Editing a minibinder against a Knr4/Smi1-like protein

The surface this binder covers runs across helices, strands and loops, with aromatic and aliphatic side chains lying among charges of both signs. It belongs to a Knr4/Smi1-like domain-containing protein from Intrasporangiaceae. All structures and outcomes here come from computation, and none has been measured in an experiment.

Target sequence: MALTGSPSASRPQNVRDARWGEAVSDEEIAAAEQQLGLRLPPDWRDFLQGGPWLREGWLASGQFLQCYGPTEASELIAAWDPGAARHPGIYLLGGDGSRDLYCVDLRDAKPAVQLTDITSSGWHDAEPLLPSVSQFVDAIRDGSLRAYPQQ

Starting binder: MSRLRNRRIRNYKGEDDPNVTEESLLQIFRFLVAYFEIQGRSARSEEDLEDLEEVVSEGIQRLARRLERIRRQ

A model of the two together, with the target as the first chain:
Amino acid sequence: MALTGSPSASRPQNVRDARWGEAVSDEEIAAAEQQLGLRLPPDWRDFLQGGPWLREGWLASGQFLQCYGPTEASELIAAWDPGAARHPGIYLLGGDGSRDLYCVDLRDAKPAVQLTDITSSGWHDAEPLLPSVSQFVDAIRDGSLRAYPQQ
Amino acid sequence: MSRLRNRRIRNYKGEDDPNVTEESLLQIFRFLVAYFEIQGRSARSEEDLEDLEEVVSEGIQRLARRLERIRRQ
Repeated sequence: MALTGSPSASRPQNVRDARWGEAVSDEEIAAAEQQLGLRLPPDWRDFLQGGPWLREGWLASGQFLQCYGPTEASELIAAWDPGAARHPGIYLLGGDGSRDLYCVDLRDAKPAVQLTDITSSGWHDAEPLLPSVSQFVDAIRDGSLRAYPQQ
Repeated sequence: MSRLRNRRIRNYKGEDDPNVTEESLLQIFRFLVAYFEIQGRSARSEEDLEDLEEVVSEGIQRLARRLERIRRQ
């Protein structure tokens, strides 16, 4: 009964086959920030703490999306780019469940959301997708997010 | 619907980047293992697992090509 127990007014609409994350605690946020040496963007923290938040599902746009909780993101970054040597400032927001990763460079005060992938060797392999985390969250909530809007 | 259907072919300009090293490629291999484990936990079907295997195999092949290029220099 997860949906009946926890839906909020801000939940993404029209998500097929959704799995939802429970609201993330201040303690879990702080632990990830300490491990990474970074502060999460306020809008992303609000998304994760305003749960239930979309952990994964098919958006109305046709995009399969996974969003990472802060512990999972921290674990992936530690395995992928220990010490952020290849991507200074990186934080991973999520991915397409496949090759693509959504990320931000937290050295910027208002970072763009960028698209990269699981074999990225550095920031040169990433490209801007949306100008802000706020717009990324909005695109998730209204179901419009796509990594590849045109083929 | 396969998770692979909606992706575009990416331009990997960094393949010739002199900052790409054997150690950085080994770090990416370690990530692919962790990624496979995480994605395998969320797999919902045999098709999802097959798609995941294909994604990891493509990643390994790309990294092997980059490693071979470095070792020839």

The 73-residue binder meets the target with a long N-terminal loop, two helices and the loop between them. Each trial edits the incumbent, the best design so far, and is compared with it.

What does F31→I do? In the binder's first helix, F31 rests against target L76, A79, W80 and I118.

Result: The edit is predicted to impair binding, and the variant has no reliable docked position. Isoleucine is smaller than the ring it replaces and probably fills this nonpolar patch less well.

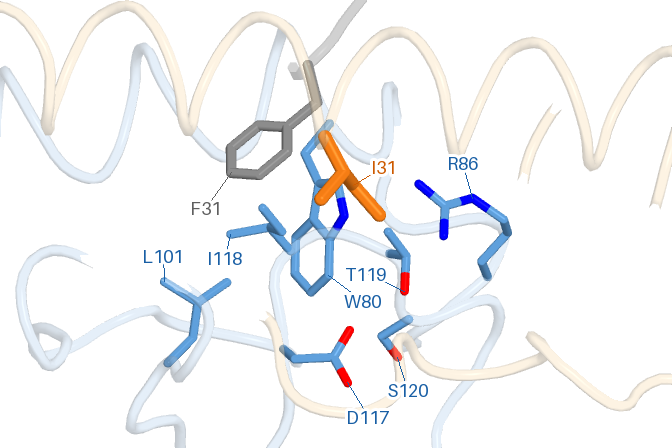
F31→I overlaid on the incumbent's pose near target W80 and I118, with the old side chain gray, the new one orange and target residues blue. Throughout, dashed lines are the polar contacts of just the one model drawn; the text counts only contacts that most of the models share.

How does N6→D fare? N6, in the binder's N-terminal loop, hydrogen-bonds to the backbone of target G62.

Result: It is predicted to be deleterious, leaving the binder's placement uncertain. Aspartate keeps the shape but exchanges a hydrogen bond donor for a charge, which may not suit that backbone contact.

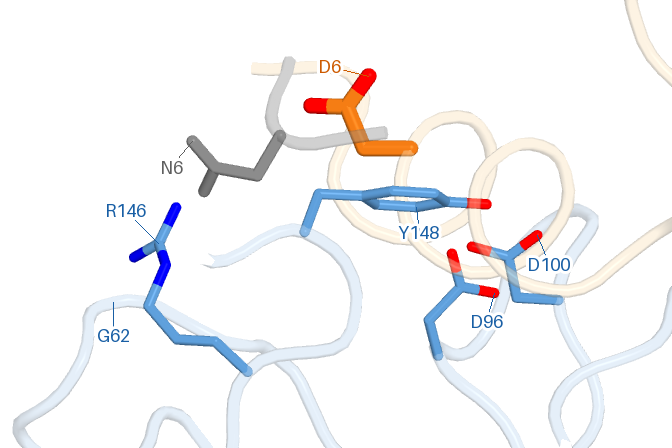
N6→D overlaid on the incumbent's pose near target G62, D96 and D100.

What comes of Q27→M? Q27, in the first helix, lies against target P82.

Result: The change is predicted to be neutral, so the incumbent stays. The binder shifts and methionine meets target W80 and R86, while binder R3 loses its hold on target G97. Gains and losses seem to cancel.

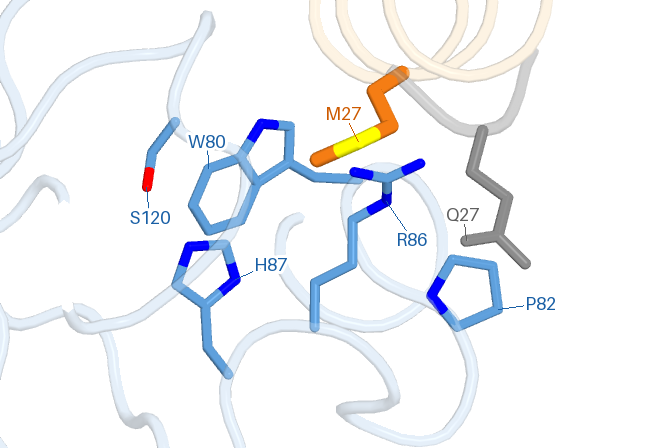
Q27→M beside target W80, P82 and R86.

What about I28→Y? This first-helix isoleucine touches target R86, T119 and S121.

Result: Tyrosine is predicted to destabilize the complex, and no dependable pose emerges. Its long, rigid ring may not fit where a compact side chain sat.

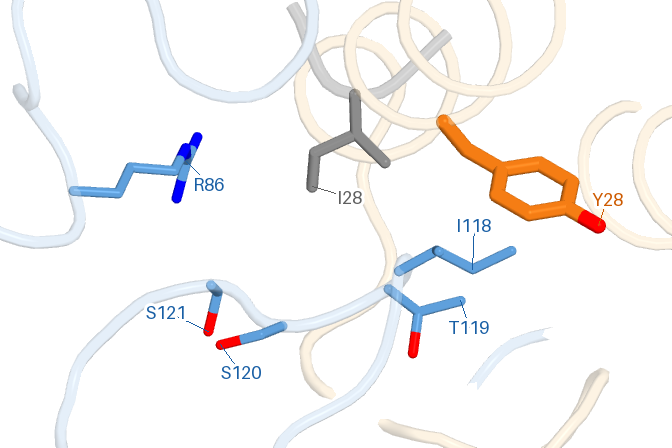
I28→Y beside target R86, T119 and S121.

What happens with S42→D? At the end of the first helix, S42 only grazes target R19, E56 and Q66.

Result: The edit is predicted to be neutral and is not kept. In a shifted pose, aspartate forms a salt bridge with target R19 but also sits near the like charge of target E72, which may offset the gain.

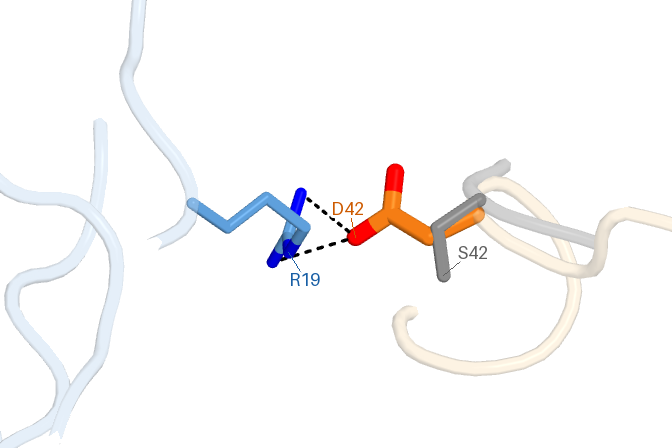
S42→D beside target R19, with the old binder laid onto the new pose.

How do N6→R and R44→D work together? Binder N6 bonds to the backbone of target G62. R44, in the loop between the helices, bonds to the backbone of target D17 and forms a salt bridge with target E56, close to the positive R19.

Result: The pair is predicted to impair binding, with no settled pose. Aspartate cannot keep the bridge to E56, a plausible cost, but the two edits cannot be judged separately.

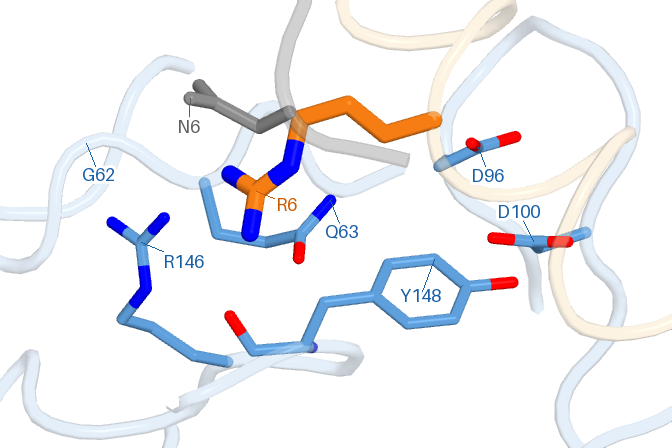
N6→R overlaid on the incumbent's pose near target G62, D96 and D100.

What does Q39→L bring? Q39, in the first helix, hydrogen-bonds to target Q66 and touches target G97.

Result: The prediction is that this edit is deleterious. Leucine cannot make the hydrogen bond, but without a trustworthy pose the cause remains open.

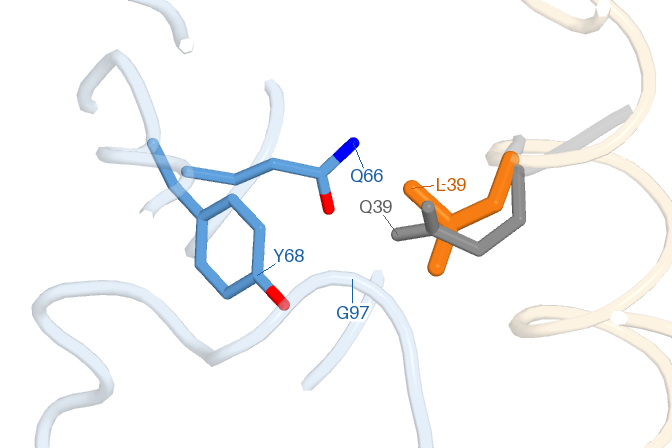
Q39→L overlaid on the incumbent's pose near target Q66, Y68 and G97.

And S42→R? The binder's serine again starts with only faint contact to target R19, E56 and Q66.

Result: Arginine is predicted to improve binding greatly, and this variant becomes the incumbent. R42 forms salt bridges with target E56 and E72, bonds to the backbones of target R55 and C67, and lies against R55 and Q66. Its reach and charge likely let it join two acidic groups that neither serine nor aspartate could, outweighing the nearby charge of R55.

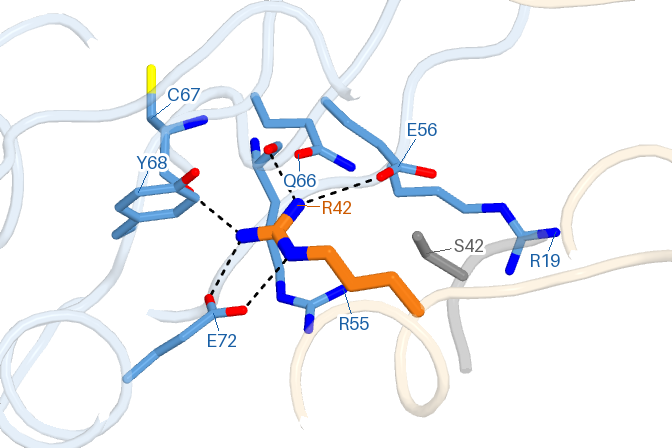
S42→R among target R55, E56, Q66, C67 and E72.

What follows from R44→W? In the new incumbent, this loop arginine lies against target R19 and pairs with target E56.

Result: The edit is predicted to be strongly deleterious, and the binder finds no convincing position. Tryptophan gives up the salt bridge and probably brings unwelcome bulk to a charged site.

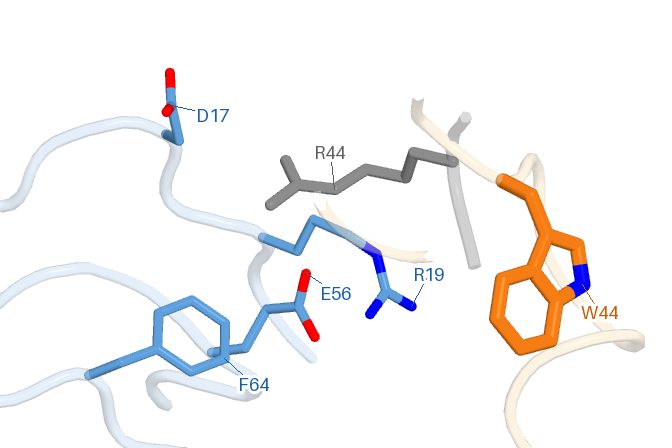
R44→W beside target D17, R19 and E56.

What do Q27→D and Q39→I do as a pair? In the first helix, Q27 now just brushes target A79, W80 and R86, while Q39 hydrogen-bonds to target Q66.

Result: Together they are predicted to stabilize the complex, and both pass into the incumbent. D27 forms a salt bridge with target R86, and I39 settles against target Y68 and L76. Charge pairing and nonpolar packing could each help, though neither is isolated. Leucine at 39 was tried alone and before R42 arrived, so its different outcome need not reflect shape alone.

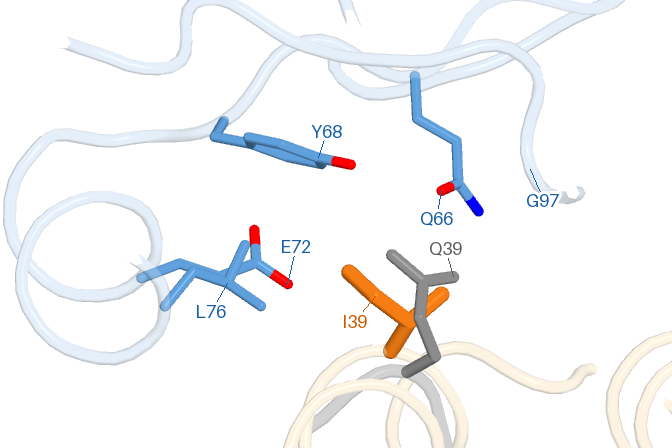
Q39→I near target Q66, Y68 and L76.

How does V55→N turn out? V55, in the binder's second helix, rests on target S98 and R99.

Result: It is predicted to impair binding severely. Asparagine gains a hydrogen bond to S98 but leaves R99, and binder R10 loses its bonds to target R99 and D100. Valine's nonpolar packing may help hold this part of the interface together.

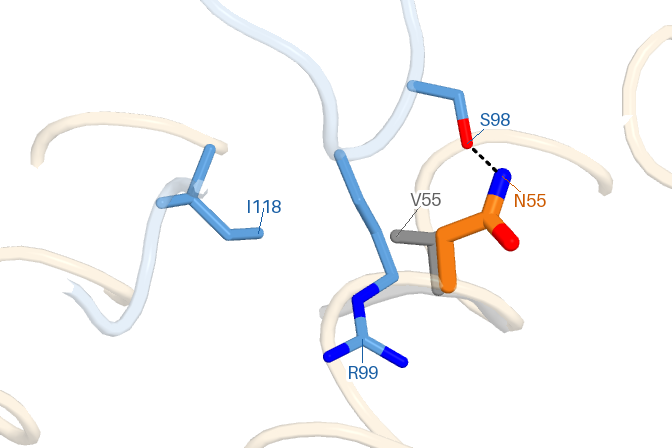
V55→N beside target S98, R99 and I118.

What is the effect of S24→E? This first-helix serine touches target R86.

Result: The edit is predicted to be deleterious. Glutamate touches R86 without forming a salt bridge, and binder R10 and N11 lose their backbone bonds to target R99. The local contacts do not explain that rearrangement.

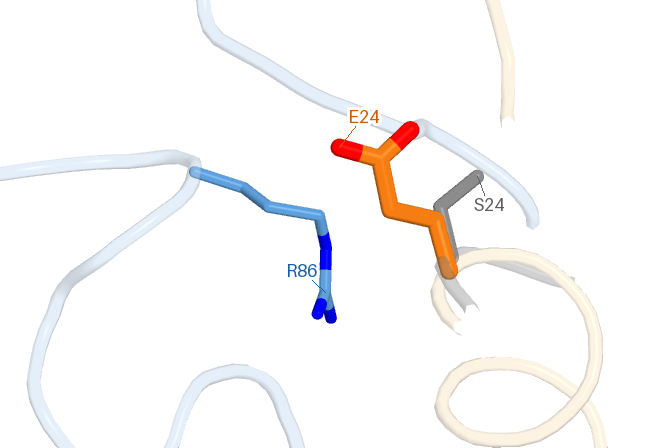
S24→E beside target R86.

What if S24→E comes with R44→E? Binder S24 touches target R86, while R44 bonds to the backbone of target D17, lies against target R19 and pairs with target E56.

Result: This combination is predicted to destabilize the complex. E44 gains a salt bridge with R19 but gives up D17 and E56, and the binder's backbone bonds to target R99 go again. S24→E was unfavorable alone, so the share of R44→E is unclear here.

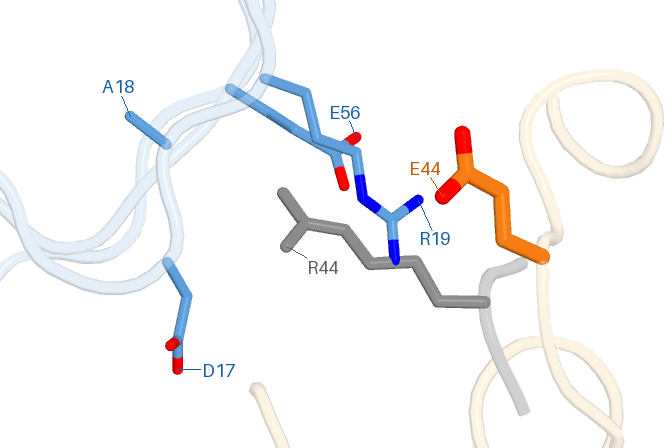
R44→E beside target D17, R19 and E56.

How do N19→S and I28→L fare? N19, in the N-terminal loop, hardly reaches target H124, and I28 sits on target T119 and S121.

Result: The two are predicted to impair binding. S19 makes no lasting contact, L28 keeps only T119, and binder R10 loses its bonds to target R99 and D100. Leucine may fit less snugly, but either edit could be responsible.

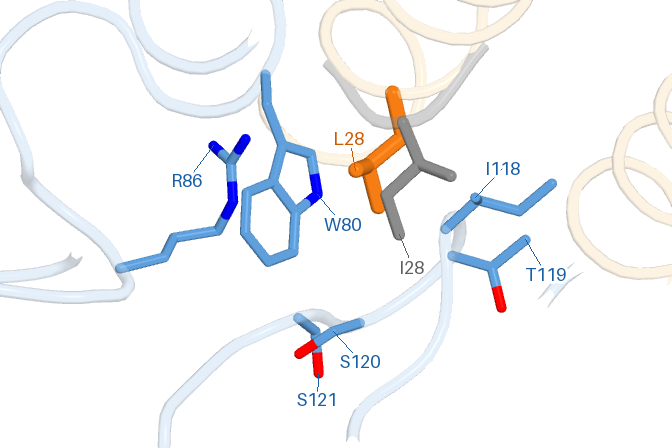
I28→L near target T119 and S121.

What comes of R10→A with D27→Q? In the N-terminal loop, R10 pairs with target D100, hydrogen-bonds to target Y148 and uses its backbone to bond to target R99. Binder D27 pairs with target R86.

Result: Jointly they are predicted to be deleterious. A10 has no steady contact, and Q27 rests on target P82. Losing two salt bridges is a likely cause, though their separate costs are unknown.

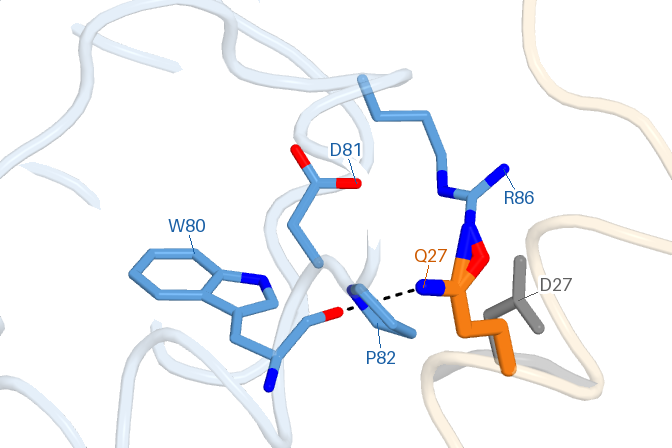
D27→Q near target W80, P82 and R86.

What does R44→E do by itself? The binder's arginine contacts target D17, R19 and E56, as before.

Result: Alone, it is predicted to impair binding. Glutamate again pairs with R19 at the expense of D17 and E56, and binder R10 loses its bridge to target D100. Arginine's links to D17 and E56 seem worth more than relief from the like charge of R19.

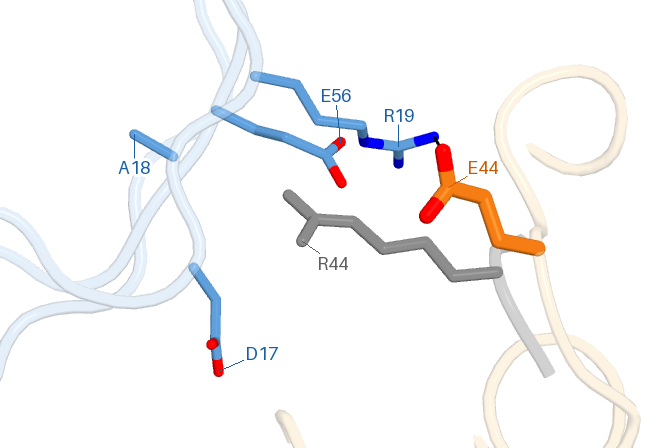
R44→E as a single edit, beside target D17, R19 and E56.

What about E23→R? In the first helix, E23 makes only glancing contact with target R86.

Result: The edit is predicted to destabilize the complex markedly. R23 has no stable contact, the pose moves, and binder R3, Y12 and K13 each lose some packing. Repulsion from R86 may contribute, although the contacts do not show it directly.

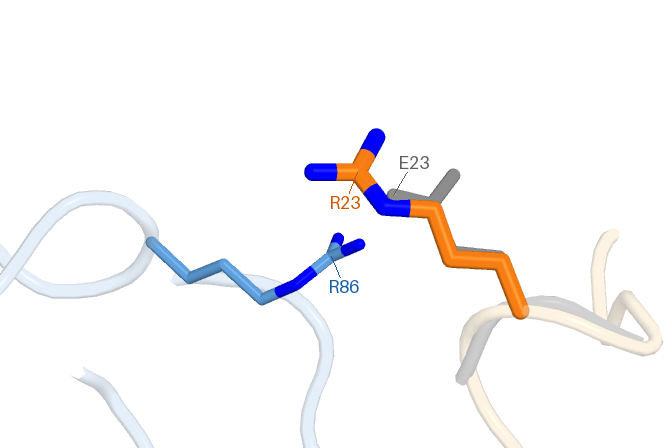
E23→R near target R86, with the old binder laid onto the new pose.

The best design overall carries Q27→D, Q39→I and S42→R. It is predicted to bind far better than the starting binder, and its modelled interface is confident.

Final binder: MSRLRNRRIRNYKGEDDPNVTEESLLDIFRFLVAYFEIIGRRARSEEDLEDLEEVVSEGIQRLARRLERIRRQ

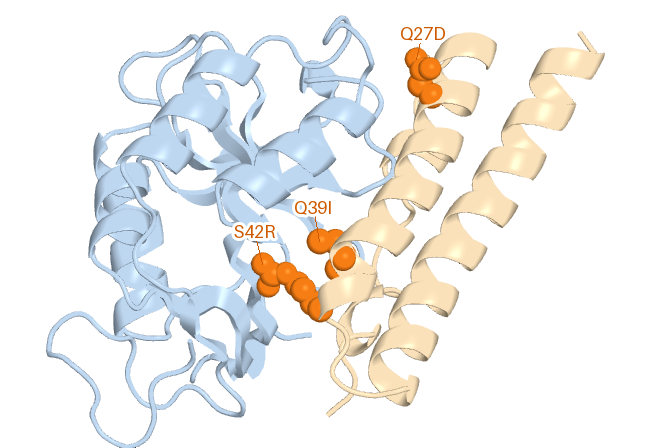
The final complex, with the target pale blue, the binder pale orange and side chains that differ from the start as orange spheres.

The predictions favor a first helix with a nonpolar middle and matched charges on either side. The clearest gain is arginine at binder position 42, reaching target E56 and E72, with R44 retained beside it. In the middle, they favor aromatic F31 against target L76, A79, W80 and I118, and compact I28 against target T119 and S121. Aspartate at 27 facing target R86 and isoleucine at 39 against target Y68 and L76 are supported as a pair. Elsewhere they favor nonpolar V55 on target S98 and R99, and an N-terminal loop that keeps its bonds to target R99 and D100, which several unfavorable variants lose.

On the binder, the predictions argue against a smaller side chain at 31, a large ring at 28 or 44, an acid at 6, 24 or 44, asparagine at 55 and arginine at 23. A new salt bridge or hydrogen bond is not enough when it costs the contacts already in place.